The target is a stress-response A/B barrel domain-containing protein from Sphingomonadaceae.

Target sequence: MAVVAALGSSIIAGRAIAAGSGGRKQMVHHVFFWMKTPGRWTDVDKLIAGLETLRAIPEIRELRIGVPADTENRSVVDGSYGVSELMVFDTVEDQRRYQDHPIHKRFVESCGELWDRVVVYDSIDV

Starting binder, a nanobody numbered sequentially from its first residue: QVQLQESGGGLVQAGGSLRLSCAASGSVFSLRFGGWYRQAPGKQREFVAISFLDITVYAGSVKGRFTISRDNAKNTVYLQMNSLEPEDTAVYYCNVLQDGTSYWGQGTQVTVSA

This is the structural model for those sequences.
């Protein structure tokens, strides 16, 4: 297969794709909430509803809200959280604008008493 | 178990208005959350409006034209749609959340002609 040329395609494409994709390196803001009263579904519903209101924040490219999935129980699987939030932003600055957005501040004000621990994993595309 | 029934869709000329209703029945505990989403052909379902307690939020494309409201005595969520545009053509789905479960209606078609 001669072409890598077109490869150049694969390596150049790898780097060119990475370079081309470099202007498209998005970030993931992945948040896990531990509830003050685990198992109280009315609190879980309230937190999920509060998270849904964040959809009006224009910087958010994708929002997924979840609860622990019923997957095989393995030592590397931490299913002890109550609610998860996954968001995609185009840039780190957009994530910062989200954090400062009035809708986000209202969410924290309305829902912040529902959890006792939050863990955040912010990652950037490779 | 919660059942949702949307109504109020139809054909309307651009500039017109429609009011959608979503009646929740069954084992409804408390209607603290109501939402409206829409899906145009070939597109992903998108957020339109959410009512949560005393908070209302709207997609940018409908803000100022659409109003969500709830009547908790009737377990009903409404969407008032004014100044309709052809781009608002979609199937509109209502959504409520109870006990960690999202419930969805079957949808009501809204068609806005130029």
């Amino acid at each position: 297969m001669a072409v890598v040329a077109a490869l150049g395609s694969s390596i150049i494409a790898g780097r060119a794709i990475a370079a081309g994709s470099g202007g498209r390196k998005q970030m993931v803001h992945h948040v896990f909430f531990w509830m003050k009263t685990p198992g109280r579904w009315t609190d879980v519903d309230k937190l999920i509803a509060g998270l849904e209101t964040l959809r009006a924040i224009p910087e958010i490219r994708e929002l997924r809200i979840g609860v622990p999935a019923d997957t095989e129980n393995r030592s590397v699987v931490d299913g002890s959280y109550g609610v998860s939030e996954l968001m995609v932003f185009d840039t780190v600055e957009d994530q910062r604008r989200y954090q400062d957005h009035p809708i986000h501040k209202r969410f924290v004000e309305s829902c912040g008493e529902l959890w006792d621990r939050v863990v955040v994993y912010d990652s950037i595309d490779v | 178990q919660v059942q949702l029934q949307e109504s109020g869709g139809g054909l309307v000329q651009a500039g017109g208005s429609l009011r959608l209703s979503c009646a929740a029945s069954g084992s409804v505990f408390s209607l603290r959350f109501g939402g409206w989403y829409r899906q145009a052909p070939g597109k992903q379902r998108e957020f339109v409006a959410i009512s949560f307690l005393d908070i209302t939020v709207y997609a940018g494309s409908v803000k100022g034209r659409f109003t969500i409201s709830r009547d908790n005595a009737k377990n009903t969520v409404y969407l008032q749609m004014n100044s309709l545009e052809p781009e608002d053509t979609a199937v509109y789905y209502c959504n409520v959340l109870q006990d960690g479960t999202s419930y969805w209606g079957q949808g009501t078609q809204v068609t806005v002609s130029a």

No measured binding data enter this document: the structures are computed models, and every effect described is a prediction.

## Step 1: F52->Y with G100->H

Two substitutions were made together: F52->Y in CDR2 and G100->H in CDR3. The pair was predicted to bind more weakly than the starting design, which served as the first template and stayed in place. In the template, the binder's F52 sat against the target's K46, A49, G50, T53 and C111, a mostly nonpolar patch with a lysine at its edge. G100 had no side chain to offer, but its backbone hydrogen-bonded to the target's D45. The model did not place the double variant reliably, so its new contacts cannot be read. One possible reason is that tyrosine brought a polar hydroxyl to a patch that phenylalanine had filled with carbon alone. The histidine may equally have been at fault, since the two changes were not separated here.

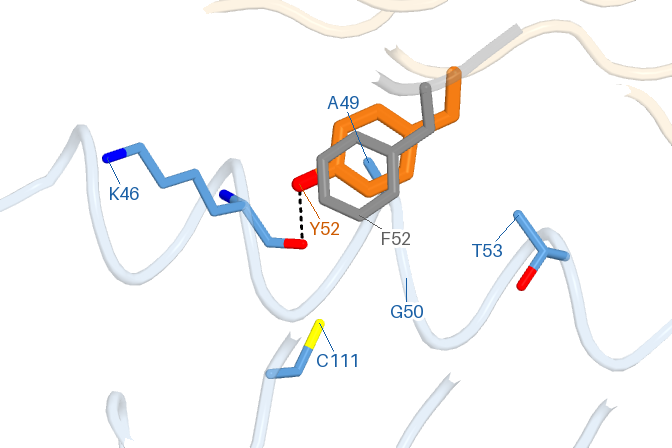
Close-up of F52->Y, with the binder's old side chain in gray, the new one in orange and the target's K46, A49, G50, T53 and C111 in blue. Here and below, any dashes link polar atoms that lie close in one sampled model; the description keeps to bonds found in a majority of the models.

## Step 2: G100->Q

Here only CDR3 changed, with G100->Q. The modelled interface deteriorated badly, and the template was kept. Glycine at this position contributed a backbone hydrogen bond to the target's D45 and took up almost no room. Glutamine is much larger, polar and uncharged. The predicted pose was too uncertain to show whether the backbone bond survived. The likeliest simple explanation is size: a long side chain had to fit where there had been none, with no clear partner to repay it.

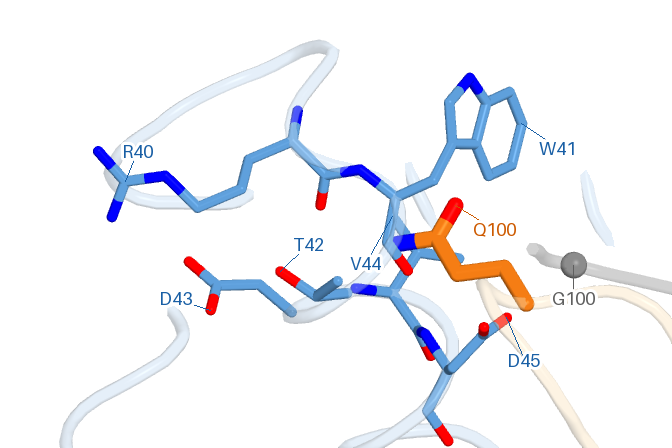
Close-up of G100->Q, laid onto the earlier design's pose, with the target's W41, T42, V44 and D45 among the residues drawn.

## Step 3: R32->E

This substitution, R32->E in CDR1, reversed a charge. By the score the variant was far inferior, so the template did not change. The binder's R32 lay close to the target's K46, two positive charges near each other. On charge alone, a glutamate beside that lysine should have been an improvement. The prediction went strongly the other way, and with no trustworthy pose for the variant, the contacts do not explain why. The useful lesson is one of caution: a complementary charge drawn on paper does not guarantee a better predicted interface.

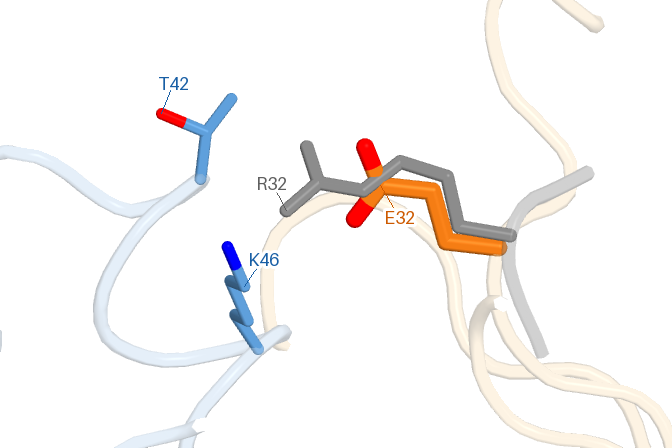
Close-up of R32->E, laid onto the earlier design's pose, with the target's T42 and K46.

## Step 4: F52->D

At the CDR2 position already seen in step 1, F52->D replaced a large aromatic ring with a small, negatively charged side chain. It was expected to hurt, and by a large margin; the template stood. F52 had covered the target's K46, A49, G50, T53 and C111. Aspartate is too short to cover the same area and carries a charge that alanine, glycine and cysteine do little to satisfy. K46 could in principle have attracted it, but that was evidently not enough in the prediction. The variant's own contacts could not be modelled with confidence.

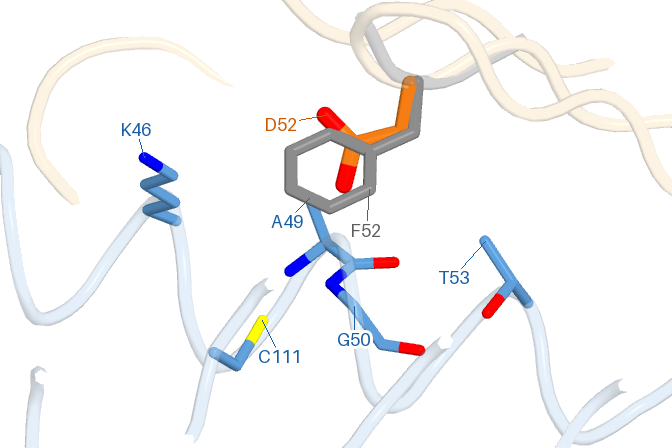
Close-up of F52->D, laid onto the earlier design's pose, with the target's K46, A49, G50, T53 and C111.

## Step 5: G100->F

G100->F put a bulky aromatic ring at the CDR3 glycine. The variant was predicted to bind more weakly, a plain loss though not among the largest, and was not carried forward. The template's G100 touched the target through its backbone bond to D45. The target's W41, V44, I48 and V67 lie in the same neighborhood, so a nonpolar side chain might have seemed welcome. No dependable pose emerged to show where the ring went. As with glutamine, the added bulk may have been hard to accommodate in this template.

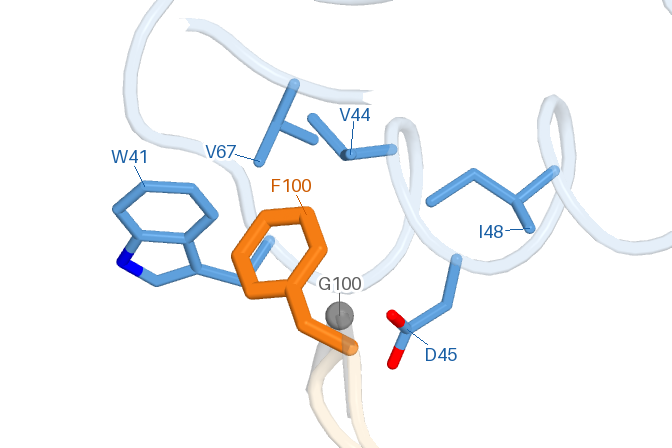
Close-up of G100->F, with the target's W41, V44, D45, I48 and V67.

## Step 6: F52->E with I55->Y

Two CDR2 substitutions came together: F52->E and I55->Y. The modelled interface became far worse, and the template remained. F52 held its broad nonpolar contact with the target's K46, A49, G50, T53 and C111, while I55 rested against the target's R106. Glutamate, like the aspartate of step 4, put a negative charge where a ring had been, which probably cost a good deal. What the tyrosine at 55 contributed cannot be told from this pair, and the uncertain pose offers no further clue.

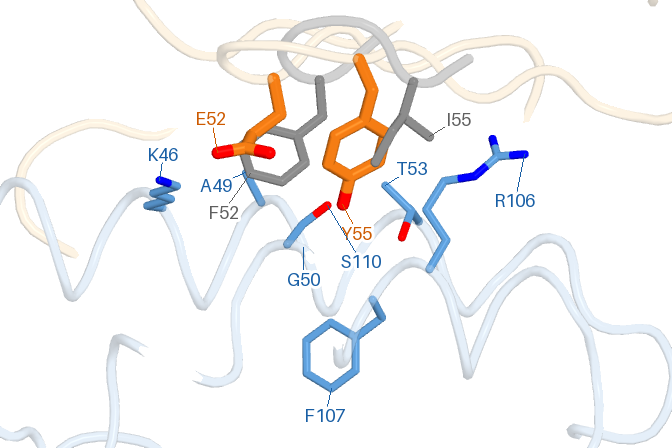
Close-up of F52->E and I55->Y, with the target's K46, A49, G50, T53, R106, F107 and S110.

## Step 7: G100->N

G100->N tried a shorter relative of glutamine at the CDR3 glycine. The variant was far inferior by the score, and the template was left alone. Once more, the contact at stake was the backbone hydrogen bond from G100 to the target's D45. Asparagine is polar but uncharged, so it brings no opposite charge to D45, and it still needs space that glycine did not. Its shorter length did not rescue it in the prediction. The pose was not reliable enough to say which contacts were lost.

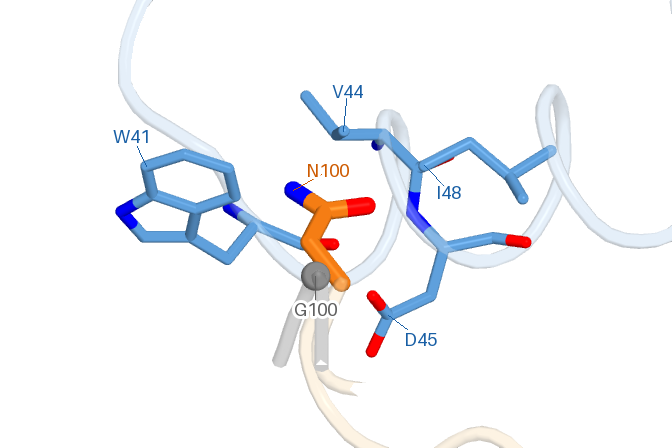
Close-up of G100->N, laid onto the earlier design's pose, with the target's W41, V44, D45 and I48.

## Step 8: F52->Y with T56->V

F52->Y returned, this time with T56->V, also in CDR2. The pair was expected to hurt, and the template kept its place. This time the model gave a readable picture. Y52 formed a side-chain hydrogen bond to the backbone of the target's K46 and kept its contact with K46, A49 and G50, but the packing on T53 and C111 was gone. T56 had only grazed the target's R106, and V56 made no steady contact at all. The binder's I55 gained contact with T53. A plausible reading is that one new hydrogen bond did not make up for the reduced nonpolar coverage, although the T56 change may have played a part.

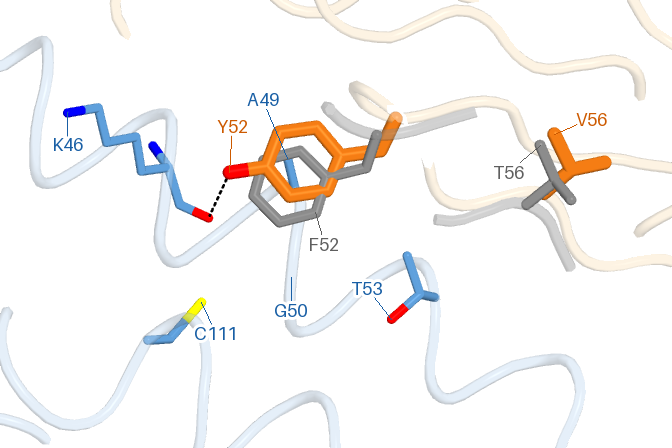
Close-up of F52->Y and T56->V, with the target's K46, A49, G50, T53 and C111.

## Step 9: Y58->V with L97->Q

This pair joined Y58->V, at the end of CDR2, to L97->Q in CDR3. It was predicted to bind much more weakly, so neither change was kept. The two residues began with very different roles. Y58 made only marginal contact with the target's A56, whereas L97 was in firm contact with the target's D45, I48 and A49. Glutamine is about as long as leucine but polar, a poor match for I48 and A49, and that may account for much of the loss. The pair does not prove it, and the variant's pose was unclear.

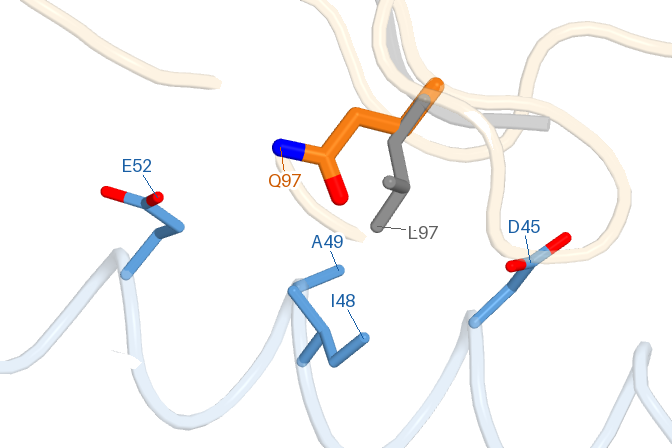
Close-up of L97->Q, laid onto the earlier design's pose, with the target's D45, I48, A49 and E52.

## Step 10: Q98->E

Q98->E changed a neutral CDR3 side chain into a negatively charged one of nearly the same size. The modelled interface deteriorated, and the template was retained. Q98 had been only lightly in touch with the target's D45, so little direct contact was at risk. The new charge, however, sat near an aspartate, and the binder's own D99 was already close to it. Repulsion between like charges is the natural inference, though no confident pose was available to confirm it.

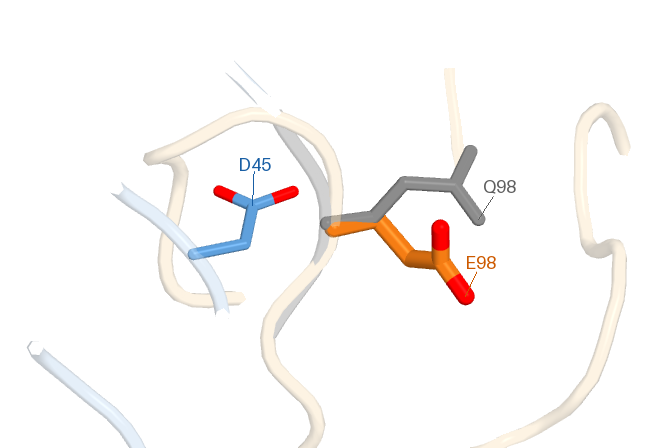
Close-up of Q98->E, with the target's D45.

## Step 11: V57->T

V57->T, in CDR2, was a subtle swap: the two side chains have nearly the same shape, but threonine carries a hydroxyl in place of a methyl group. Even so, the variant was far inferior by the score and was set aside. V57 had nestled against the target's T53 and A56. Because size hardly changed, polarity is the likely culprit: a hydroxyl is costly to bury unless it finds a partner. Whether it found one could not be seen, as the pose was not well determined.

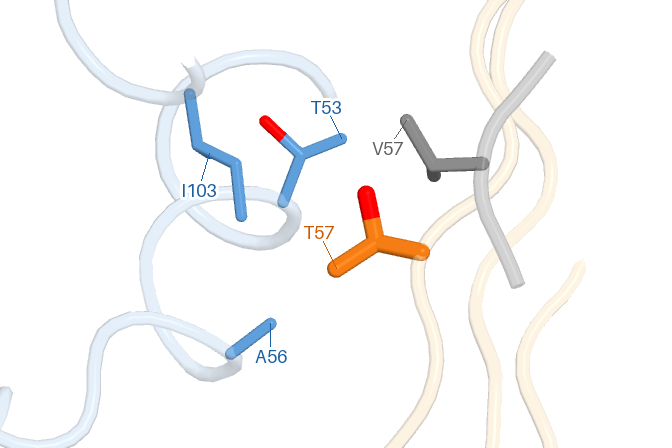
Close-up of V57->T, with the target's T53, A56 and I103.

## Step 12: F52->Y

F52->Y was now made alone, without the partners it had in steps 1 and 8. It was predicted to bind more weakly, and phenylalanine stayed in the template. This isolated the tyrosine: it was unfavorable by itself, whatever G100->H or T56->V had added. F52 had covered the target's K46, A49, G50, T53 and C111. The added hydroxyl again looks like the reason, being poorly suited to a mainly nonpolar contact. No confident pose accompanied the single variant, so the hydrogen bond seen in step 8 cannot be assumed here.

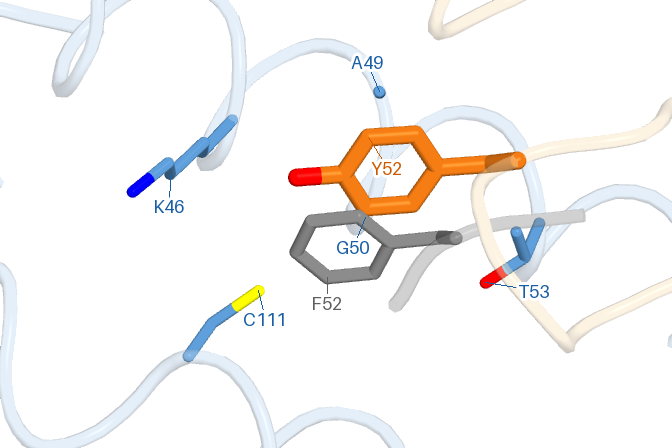
Close-up of F52->Y alone, with the target's K46, A49, G50, T53 and C111.

## Step 13: I55->V

I55->V trimmed a CDR2 side chain by a single carbon while keeping it nonpolar and branched. The substitution was expected to hurt, and the template went on unchanged. I55 leaned on the target's R106, most likely against the carbon-rich part of that long side chain. Valine reaches less far, so a weakened contact is a reasonable inference. The model's uncertainty about the pose means that the loss of contact was not actually seen.

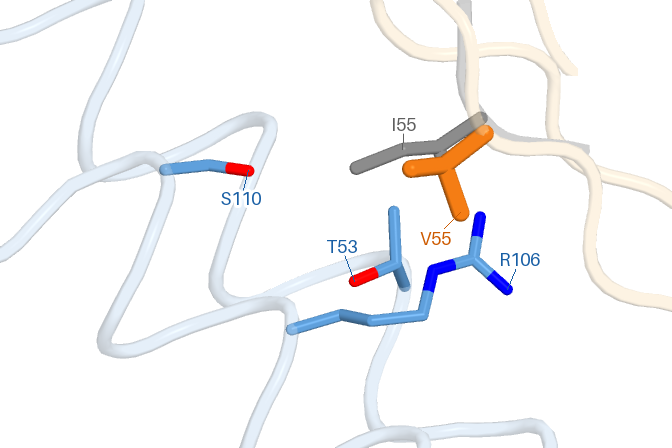
Close-up of I55->V, laid onto the earlier design's pose, with the target's T53, R106 and S110.

## Step 14: Y58->D

Y58->D replaced a large aromatic side chain with a small charged one at the end of CDR2. The score hardly moved, and the template was not replaced. Before and after, residue 58 did no more than graze the target's A56. A drastic chemical change with so little effect fits a position at the margin of the interface, where the side chain has little to gain or lose.

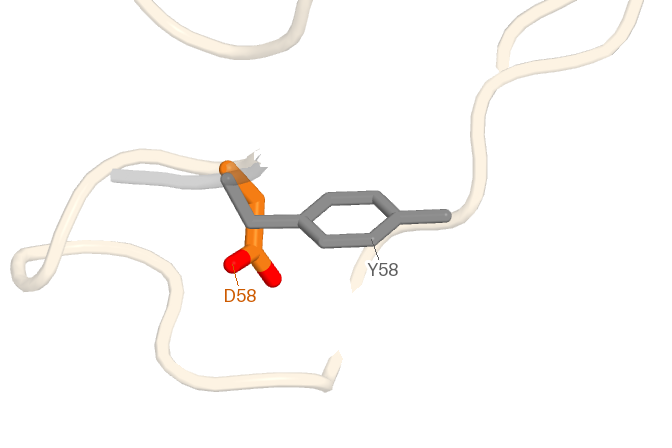
Close-up of Y58->D, with no target residue near enough to be drawn.

## Step 15: R32->I with F33->Y

Two neighboring CDR1 residues changed together: R32->I and F33->Y. The modelled interface improved greatly, and the pair became the new template. R32 had placed its positive charge near the target's K46; I32 instead made nonpolar contact with that lysine, presumably along its carbon chain. Y33 kept the contacts F33 had made with the target's A49 and E52. Loss of the like charge may have helped, but it cannot be the whole story, since R32->E also removed it and did far worse. An uncharged, nonpolar side chain seems to suit this spot better, although the share owed to Y33 was never isolated.

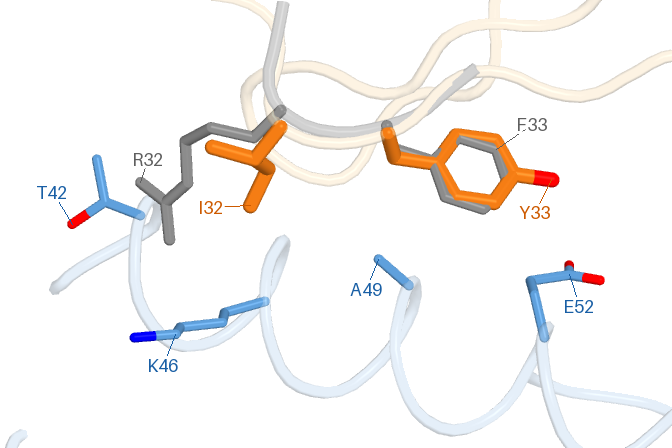
Close-up of R32->I and F33->Y, with the target's T42, K46, A49 and E52.

## Step 16: D99->Y

On the new template, D99->Y exchanged a negatively charged CDR3 residue for an aromatic one. It was predicted to bind more tightly and was carried forward. D99 had met the target's D45 in two ways: a favorable hydrogen bond from its backbone and an unfavorable closeness of two negative charges. Y99 kept the backbone bond and removed the charge. Relief from that repulsion is the simplest explanation for the gain.

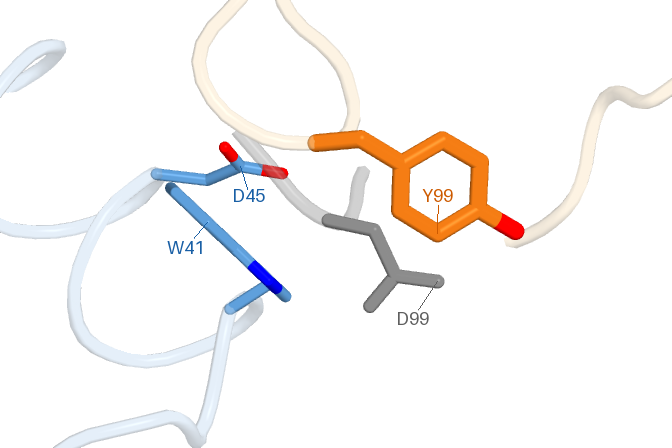
Close-up of D99->Y, with the target's W41 and D45.

## Step 17: G100->R

G100->R placed a long, positively charged side chain at the CDR3 glycine, now in a template carrying I32, Y33 and Y99. The result was superior by the score, and arginine was adopted. R100 kept the backbone hydrogen bond to the target's D45 and added side-chain contact with the target's V44 and V67. Nearby, the binder's F29 and Q98 both gained contact with the target's W41. Arginine combines a long carbon chain, suited to the valines, with a positive charge that is favorable near D45. The glutamine, phenylalanine and asparagine tried earlier lacked that charge, but they were also tested in a different template, so the comparison is not a clean one.

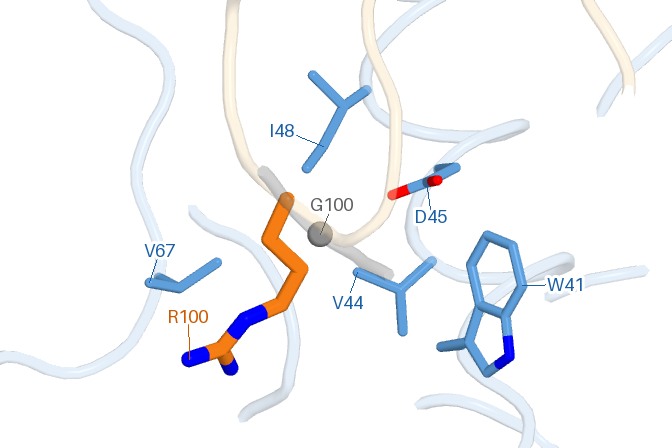
Close-up of G100->R, with the target's W41, V44, D45, I48 and V67.

## Step 18: V28->I

V28->I added one carbon to a nonpolar CDR1 residue. The predicted binding was essentially unchanged, and the template stayed put. Neither valine nor isoleucine made steady contact with the target. With a similar side chain and no direct role at the interface, a flat result is unsurprising.

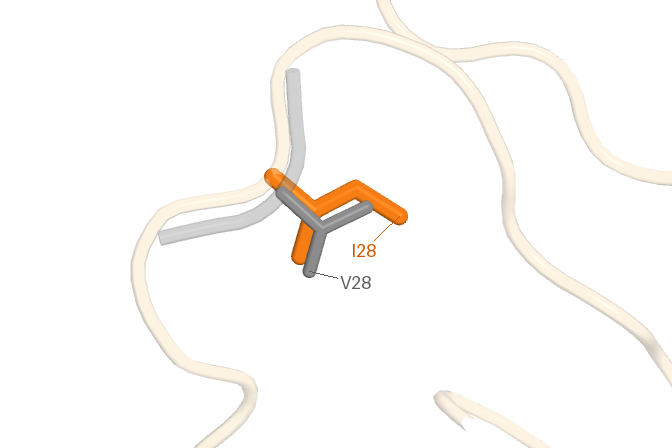
Close-up of V28->I, with no target residue near enough to be drawn.

## Step 19: T101->V

T101->V swapped a hydroxyl for a methyl group in CDR3, the reverse of the change made at V57. It made no real difference to the score, and threonine was kept. Residue 101 had no steady contact with the target in either form. The contrast with V57->T is instructive: a similar exchange of polarity mattered far more where the side chain touched the target.

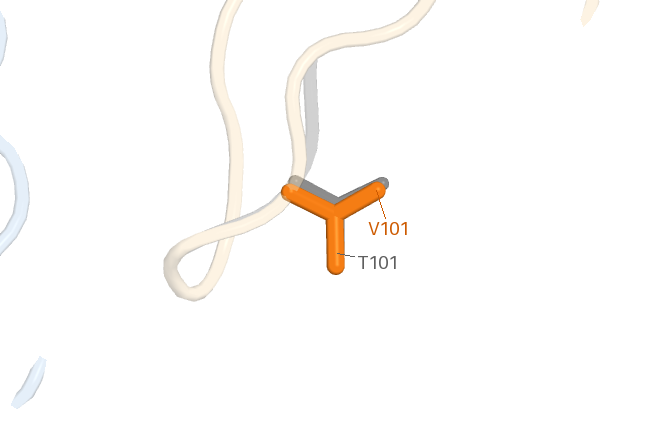
Close-up of T101->V, with no target residue near enough to be drawn.

The overall best was the template left by step 17, carrying R32->I, F33->Y, D99->Y and G100->R. It was far superior to the starting design by the score, and its interface was modelled with confidence.

Final design: QVQLQESGGGLVQAGGSLRLSCAASGSVFSLIYGGWYRQAPGKQREFVAISFLDITVYAGSVKGRFTISRDNAKNTVYLQMNSLEPEDTAVYYCNVLQYRTSYWGQGTQVTVSA

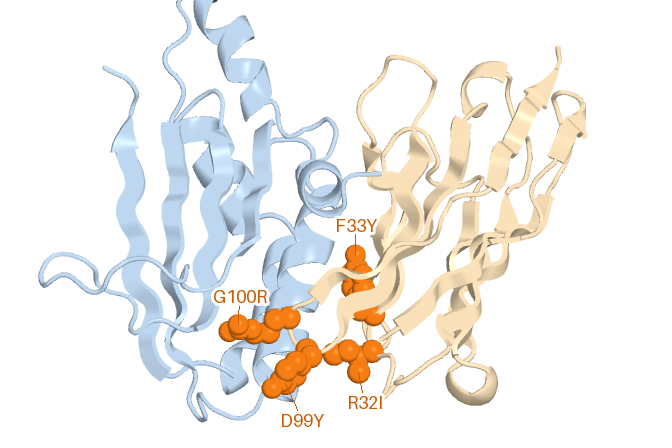
The whole final complex, with the target in pale blue, the binder in pale orange and the side chains that differ from the start shown as orange spheres.

## What this target wants from a binder

The predictions favor a nonpolar CDR2 surface against the target's helices. Position 52 wants phenylalanine, which covers K46, A49, G50, T53 and C111; tyrosine alone was worse and aspartate much worse, and glutamate also failed, though alongside I55->Y. Position 57 wants valine against T53, A56 and I103, not threonine. Position 55 favors isoleucine over valine beside R106.

In CDR3, leucine at 97 meets D45, I48 and A49. Glutamine there did badly, but only together with Y58->V. Around D45, the predictions disfavor added negative charge: Q98->E hurt, while replacing D99 with tyrosine helped. In the final model, Y99 and Q98 both contact W41. Position 100 accepted arginine, which reaches V44 and V67 while its backbone bonds to D45. Glutamine, asparagine and phenylalanine were unfavorable there in the earlier template, as was histidine paired with F52->Y.

In CDR1, isoleucine at 32 and tyrosine at 33 are favored as a pair against K46, A49 and E52; their separate shares are unknown. Glutamate at 32 is best avoided, despite the nearby lysine.

Positions 28, 58 and 101 tolerated the single changes tried and offer little leverage. Y37, F47 and I50 also touch the target in the final model, but they were never varied, so their importance is untested. Overall, the predictions favor keeping the nonpolar contacts intact, keeping negative charge away from D45, and judging each charge by its whole surroundings rather than by one neighbor.